Q: The target is a DUF3189 family protein from a Clostridiales bacterium.

Target sequence: MRIIYYSHWGTYAAYTMAALHTGLYPEDRLPPDDWIWAQHELCLRYGEQTGNLIYTGMDEQFTEIYTLGCRRHGEMIVRAIQHISDIFEVHETVHMISAESLDGMLPVLLQKLNSRDNSFTKMLFKDWFYRSYPKCQHAFQNGKLCNPEGNQGFS

Starting binder: MSREERRRARNERLQPIFFSLVVFIFERAPEPPSEEDLRKIAEAFEVEDGKFVAAEEEADRRREQ

A: Every structure and binding effect here is computed rather than measured.

Q: Would the first trial's substitutions, F18L, P30M and E35A, hurt how this binder sticks to the target?

A: No, they should help, and they form the new baseline. In the binder's first helix, L18 reaches target I81, where phenylalanine had no steady contact. Positions 30 and 35 make no lasting target contact before or after. Leucine may fit this hydrophobic surface better, though its share of the gain isn't isolated.

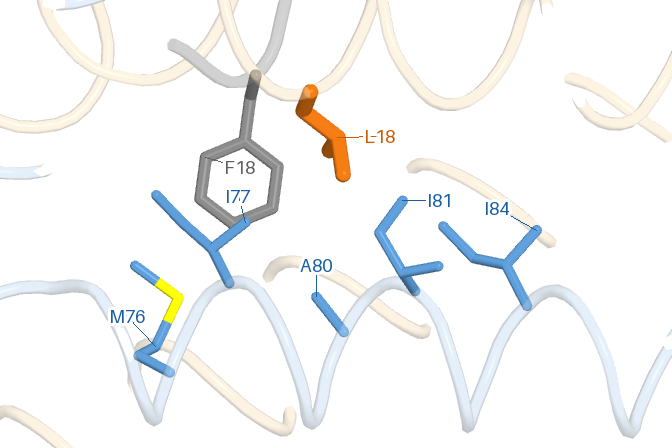
F18L near target I77, I81 and I84, with old side chains gray, new ones orange and target residues blue. Here and below, any dashes link polar atoms that lie close in one sampled model; the text goes by what most predictions agree on, which may be fewer bonds.

Q: Is binding enhanced by L14N with P16A?

A: Yes, it's predicted to be, and both carry forward. Binder N14 keeps leucine's contacts with target H73, M76 and I77, while L18 gains target A80 and I84. Position 16 stays off the interface, but removing a proline may steady the first helix.

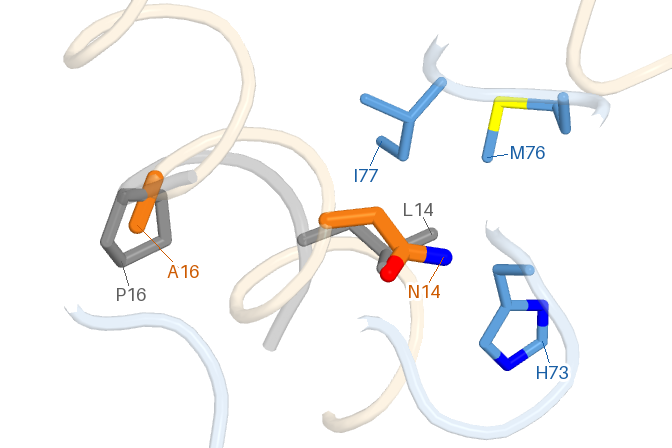
L14N and P16A with target H73, M76 and I77.

Q: Are E27L and F52Y harmful or helpful to the complex?

A: Very harmful, by prediction: the binder has no reliable placement, so the baseline stays. Leucine cannot keep binder E27's salt bridge to target R2, and tyrosine adds a hydroxyl where F52 lay against target R72, H73 and M76. Either could be responsible.

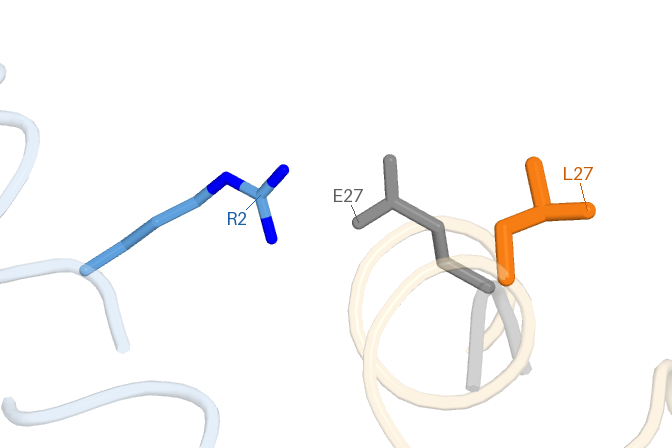
E27L near target R2, with the variant laid onto the earlier pose.

Q: How should F24E with D49F rank against the baseline?

A: Above it in predicted binding, so it becomes the baseline. Binder position 24 trades packing against target R2, L53, Y66 and V94 for a salt bridge to R2. In the second helix, D49 only grazed target M76, whereas F49 rests against both M76 and H73. The pose shifts, and binder N14 now hydrogen-bonds to H73. Charge pairing and added nonpolar contact could both contribute.

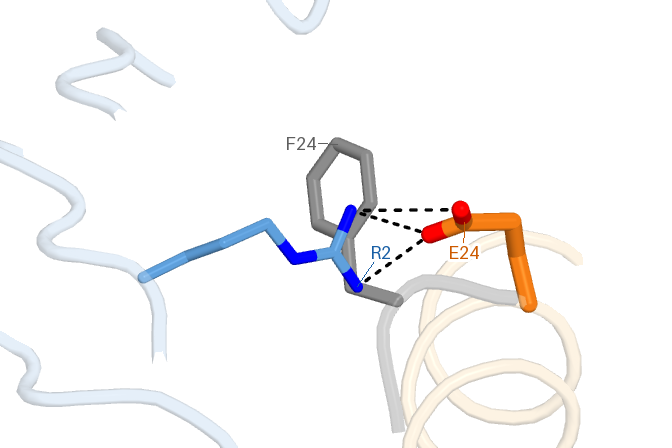
F24E near target R2, with the old binder laid onto the new pose.

Q: Would R28E and E48T hurt binding?

A: Yes, they're predicted to hurt badly. Binder position 28 exchanges a salt bridge to target E64 for one to target R2. Binder T48 still touches target M76, R79 and A80, but loses glutamate's salt bridge to R79 and hydrogen bonds to R79 and H83. Threonine is uncharged and probably too short to replace them.

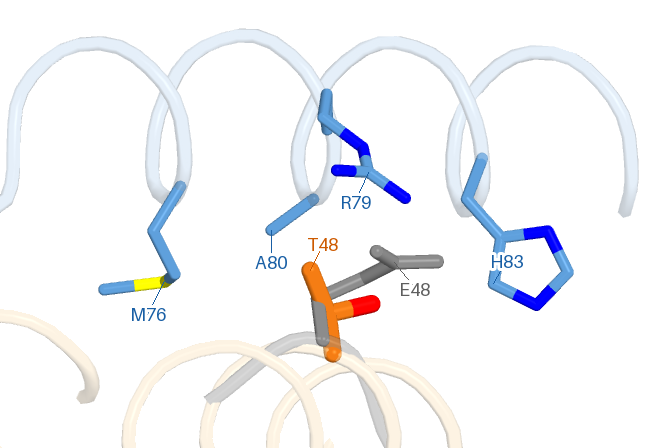
E48T with target M76, R79, A80 and H83.

Q: Is binding enhanced by V22A, K40A and E48T?

A: No, it's expected to fall sharply, with no trustworthy pose. Binder V22 only brushed target I81 and I84, while K40 lay against target F88. The recurrence of E48T casts suspicion on it without isolating it.

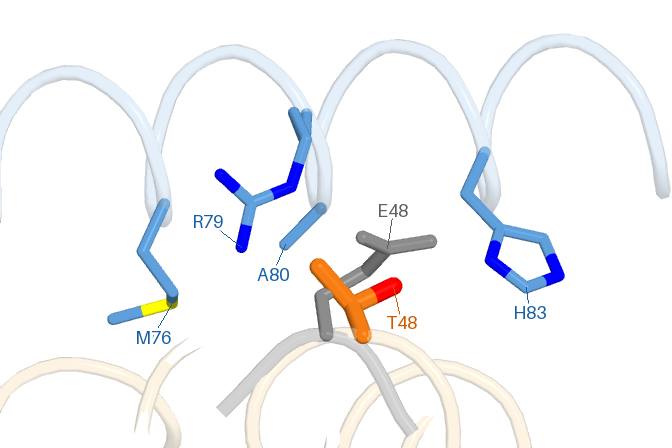
E48T near target R79 and H83, with the variant laid onto the earlier pose.

Q: Are N14D, K51R and F52D harmful or helpful?

A: Harmful, in the prediction. Binder D14 swaps its hydrogen bond to target H73 for salt bridges to target R71 and R72. Binder D52 pairs with target R79, but R51 puts positive charge nearby. The new pairs may not repay losing F52's ring and the bridge from binder E24 to target R2.

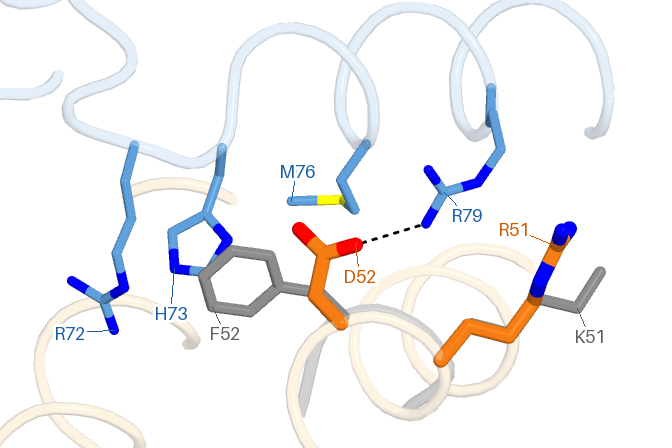
F52D and K51R with target R72, H73, M76 and R79.

Q: Where should A35E with D60E rank?

A: Below the baseline in predicted binding. Neither second-helix position holds a target contact, before or after. Binder E24's bridge to target R2 disappears, but local contacts don't explain why.

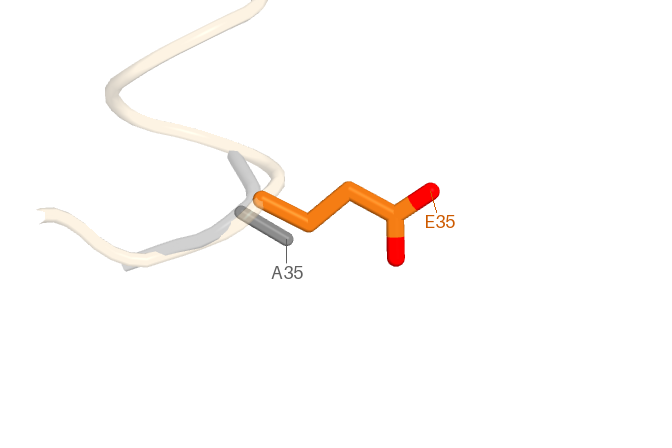
A35E, with no target residue close enough to draw.

Q: Would N11H and L21E hurt binding?

A: Yes, the predicted loss is large. Binder position 11 gives up a faint touch on target H73. E21 keeps leucine's contact with target L68 and hydrogen-bonds to the target's L53 backbone, but burying a charge among hydrophobic residues is probably costly.

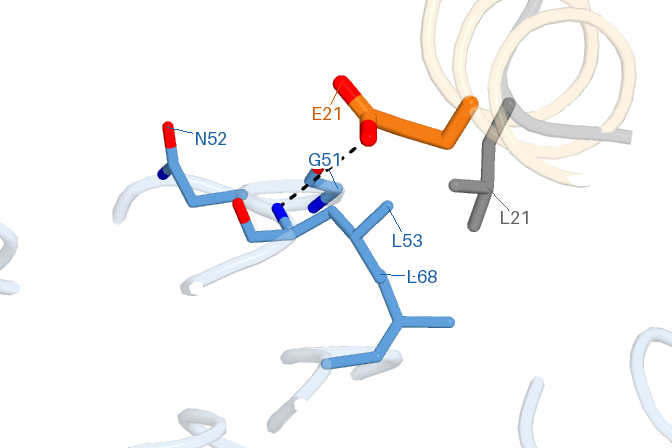
L21E with target G51, L53 and L68.

Q: Is binding enhanced by N11M with L21F?

A: No, it's predicted to be essentially unaltered, so the baseline stays. Binder M11, like asparagine, only skims target H73. F21 extends beyond target L68 to I4, L53 and I77, while binder N14 loses its hold on H73. This hydrophobic patch seems to tolerate a ring better than a charge.

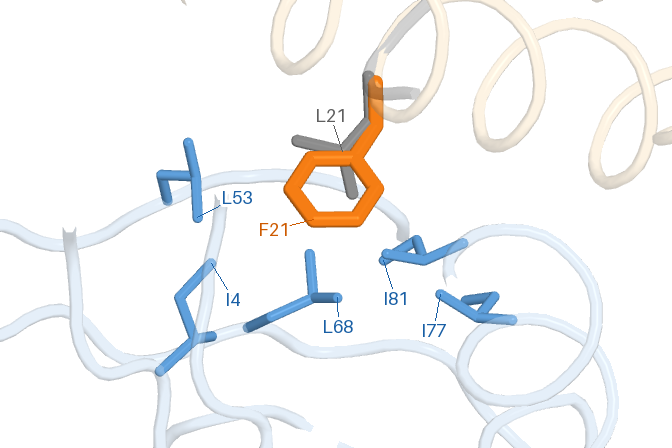
L21F with target I4, L53, L68 and I77.

Q: Are F26K and K40G harmful or helpful?

A: Severely harmful, as modelled, leaving the pose uncertain. Binder F26 nestled among target I81, I84, S85 and T93, a largely nonpolar site that probably disfavors lysine. Glycine removes binder K40's contact with target F88 and may loosen the second helix.

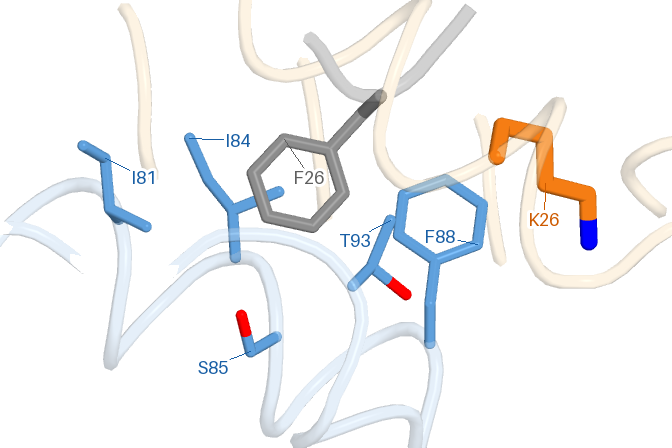
F26K with target I81, I84, S85 and T93.

Q: How should I17V, K40R and F45S together rank?

A: Far below the baseline, with no dependable pose predicted. Binder I17 scarcely met target T50 and G51, and R40 keeps the charge of the lysine beside target F88. Binder F45 covered target M76 and A80, so small, polar serine is a plausible culprit.

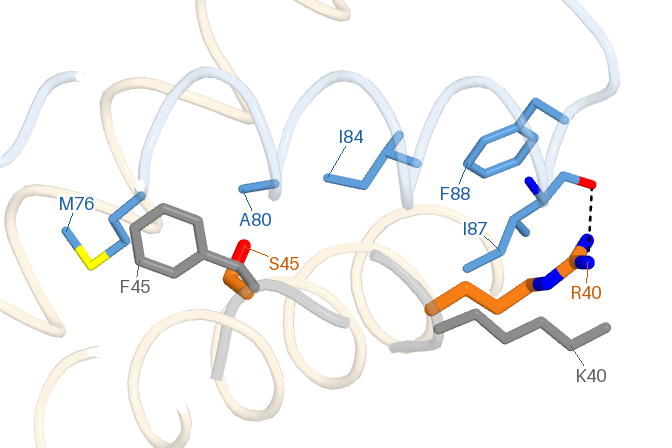
K40R and F45S with target M76, A80 and F88.

Q: Would L18I and M30F hurt binding?

A: Yes, considerably, according to the prediction. Binder I18 keeps target H73 and I77 but trades T50 for M76. In the binder's loop, F30 keeps methionine's contact with target F88 and adds V90. Meanwhile, binder F26 loses target S85 and T93, and E24 loses target R2, so the new shapes may unseat the first helix.

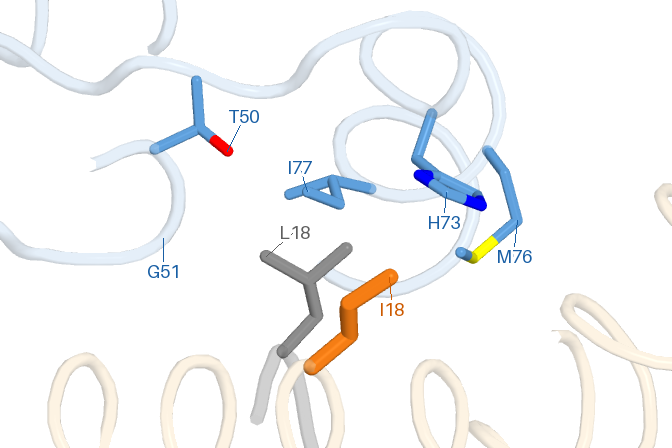
L18I with target T50, H73, M76 and I77.

Q: Is binding enhanced by R28E with K51A?

A: No, predicted binding is much diminished. Binder K51 had only marginal contact with target R79, and alanine has none that lasts. Binder E28 relieves the repulsion with target R2 but forfeits the bridge to target E64. Both R28E variants fare poorly, suggesting that this bridge outweighs the repulsion.

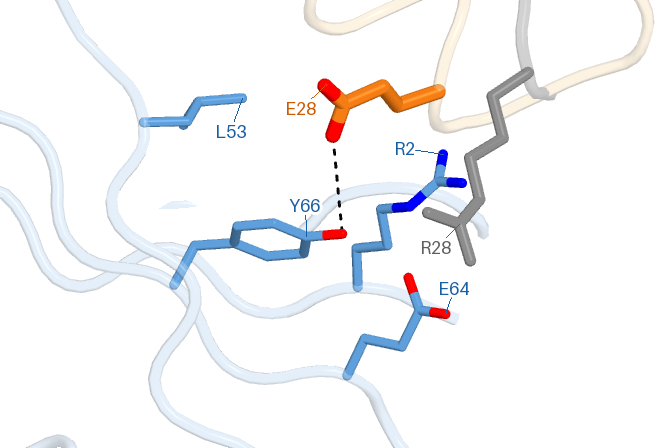
R28E with target R2, E64 and Y66.

Q: Are I25F, M30I and F49Y harmful or helpful?

A: They're predicted to be very harmful, with no convincing placement. In the baseline, binder I25 meets target V94, M30 meets target F88, and F49 meets target H73 and M76. Added bulk, branching or a hydroxyl might spoil those fits, but their effects can't be separated.

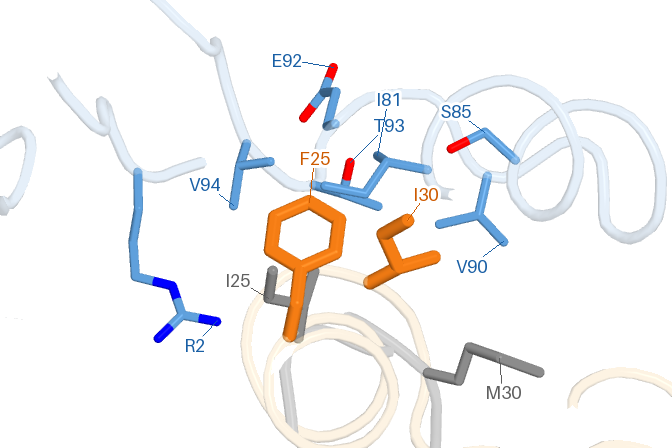
I25F and M30I near target V90, T93 and V94, with the variant laid onto the earlier pose.

Q: How should L18M with K51Q rank?

A: Far below the baseline in predicted binding. Binder Q51, like lysine, hardly reaches target R79. M18 keeps target H73 and I77 and exchanges T50 for C70 and M76, while binder N14's hydrogen bond and E24's salt bridge vanish. As with isoleucine, this hints that leucine's particular shape matters.

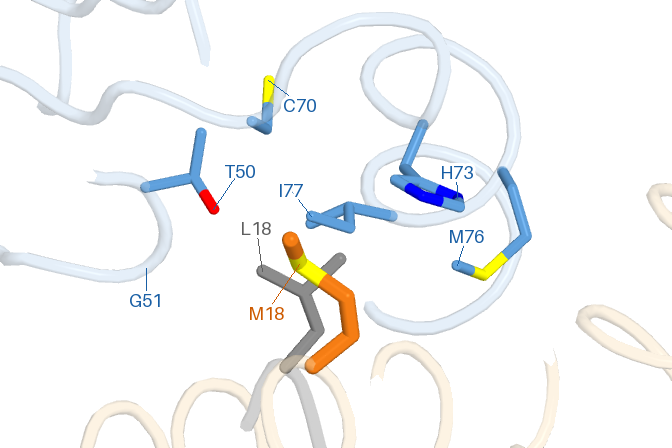
L18M with target C70, H73, M76 and I77.

Q: Which design is best overall?

A: The baseline from the fourth trial, predicted to bind far better than the start. It carries L14N, P16A, F18L, F24E, P30M, E35A and D49F.

Final binder: MSREERRRARNERNQAILFSLVVEIFERAMEPPSAEDLRKIAEAFEVEFGKFVAAEEEADRRREQ

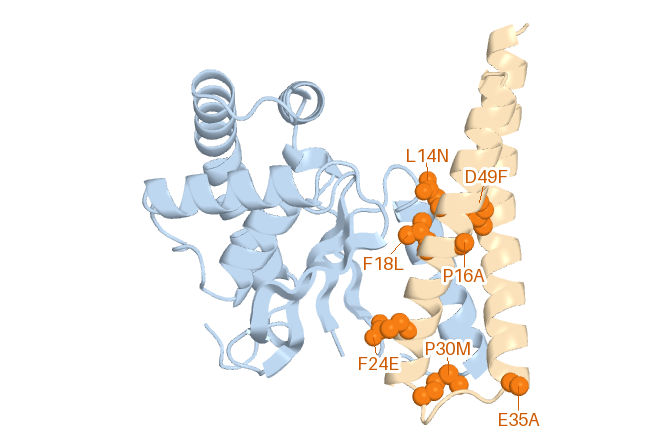
The final complex, with the target pale blue, the binder pale orange and side chains that differ from the start as orange spheres.

Q: What does this target want from a binder?

A: The predictions favor nonpolar coverage of its helical face, flanked by polar pairs, although every trial combines substitutions, so individual preferences are inferred. On the binder's first helix, they favor L18 against target H73 and I77, leucine or phenylalanine at 21 against target L68, and F26 against target I81 and I84. On the second, they favor F45, F49 and F52 around target M76. Binder M30, K40 and I41 cover target F88.

The favored polar pairs, binder first, are N14 with H73, E24 with R2, R28 with E64, and E48 with R79 and H83. The predictions argue against charges at binder positions 21, 26 and 52, reversing R28, or shortening E48. Even conservative substitutions at 18, 40, 49 and 52 appear in poorly ranked variants, and extra contacts alone don't ensure better predicted binding.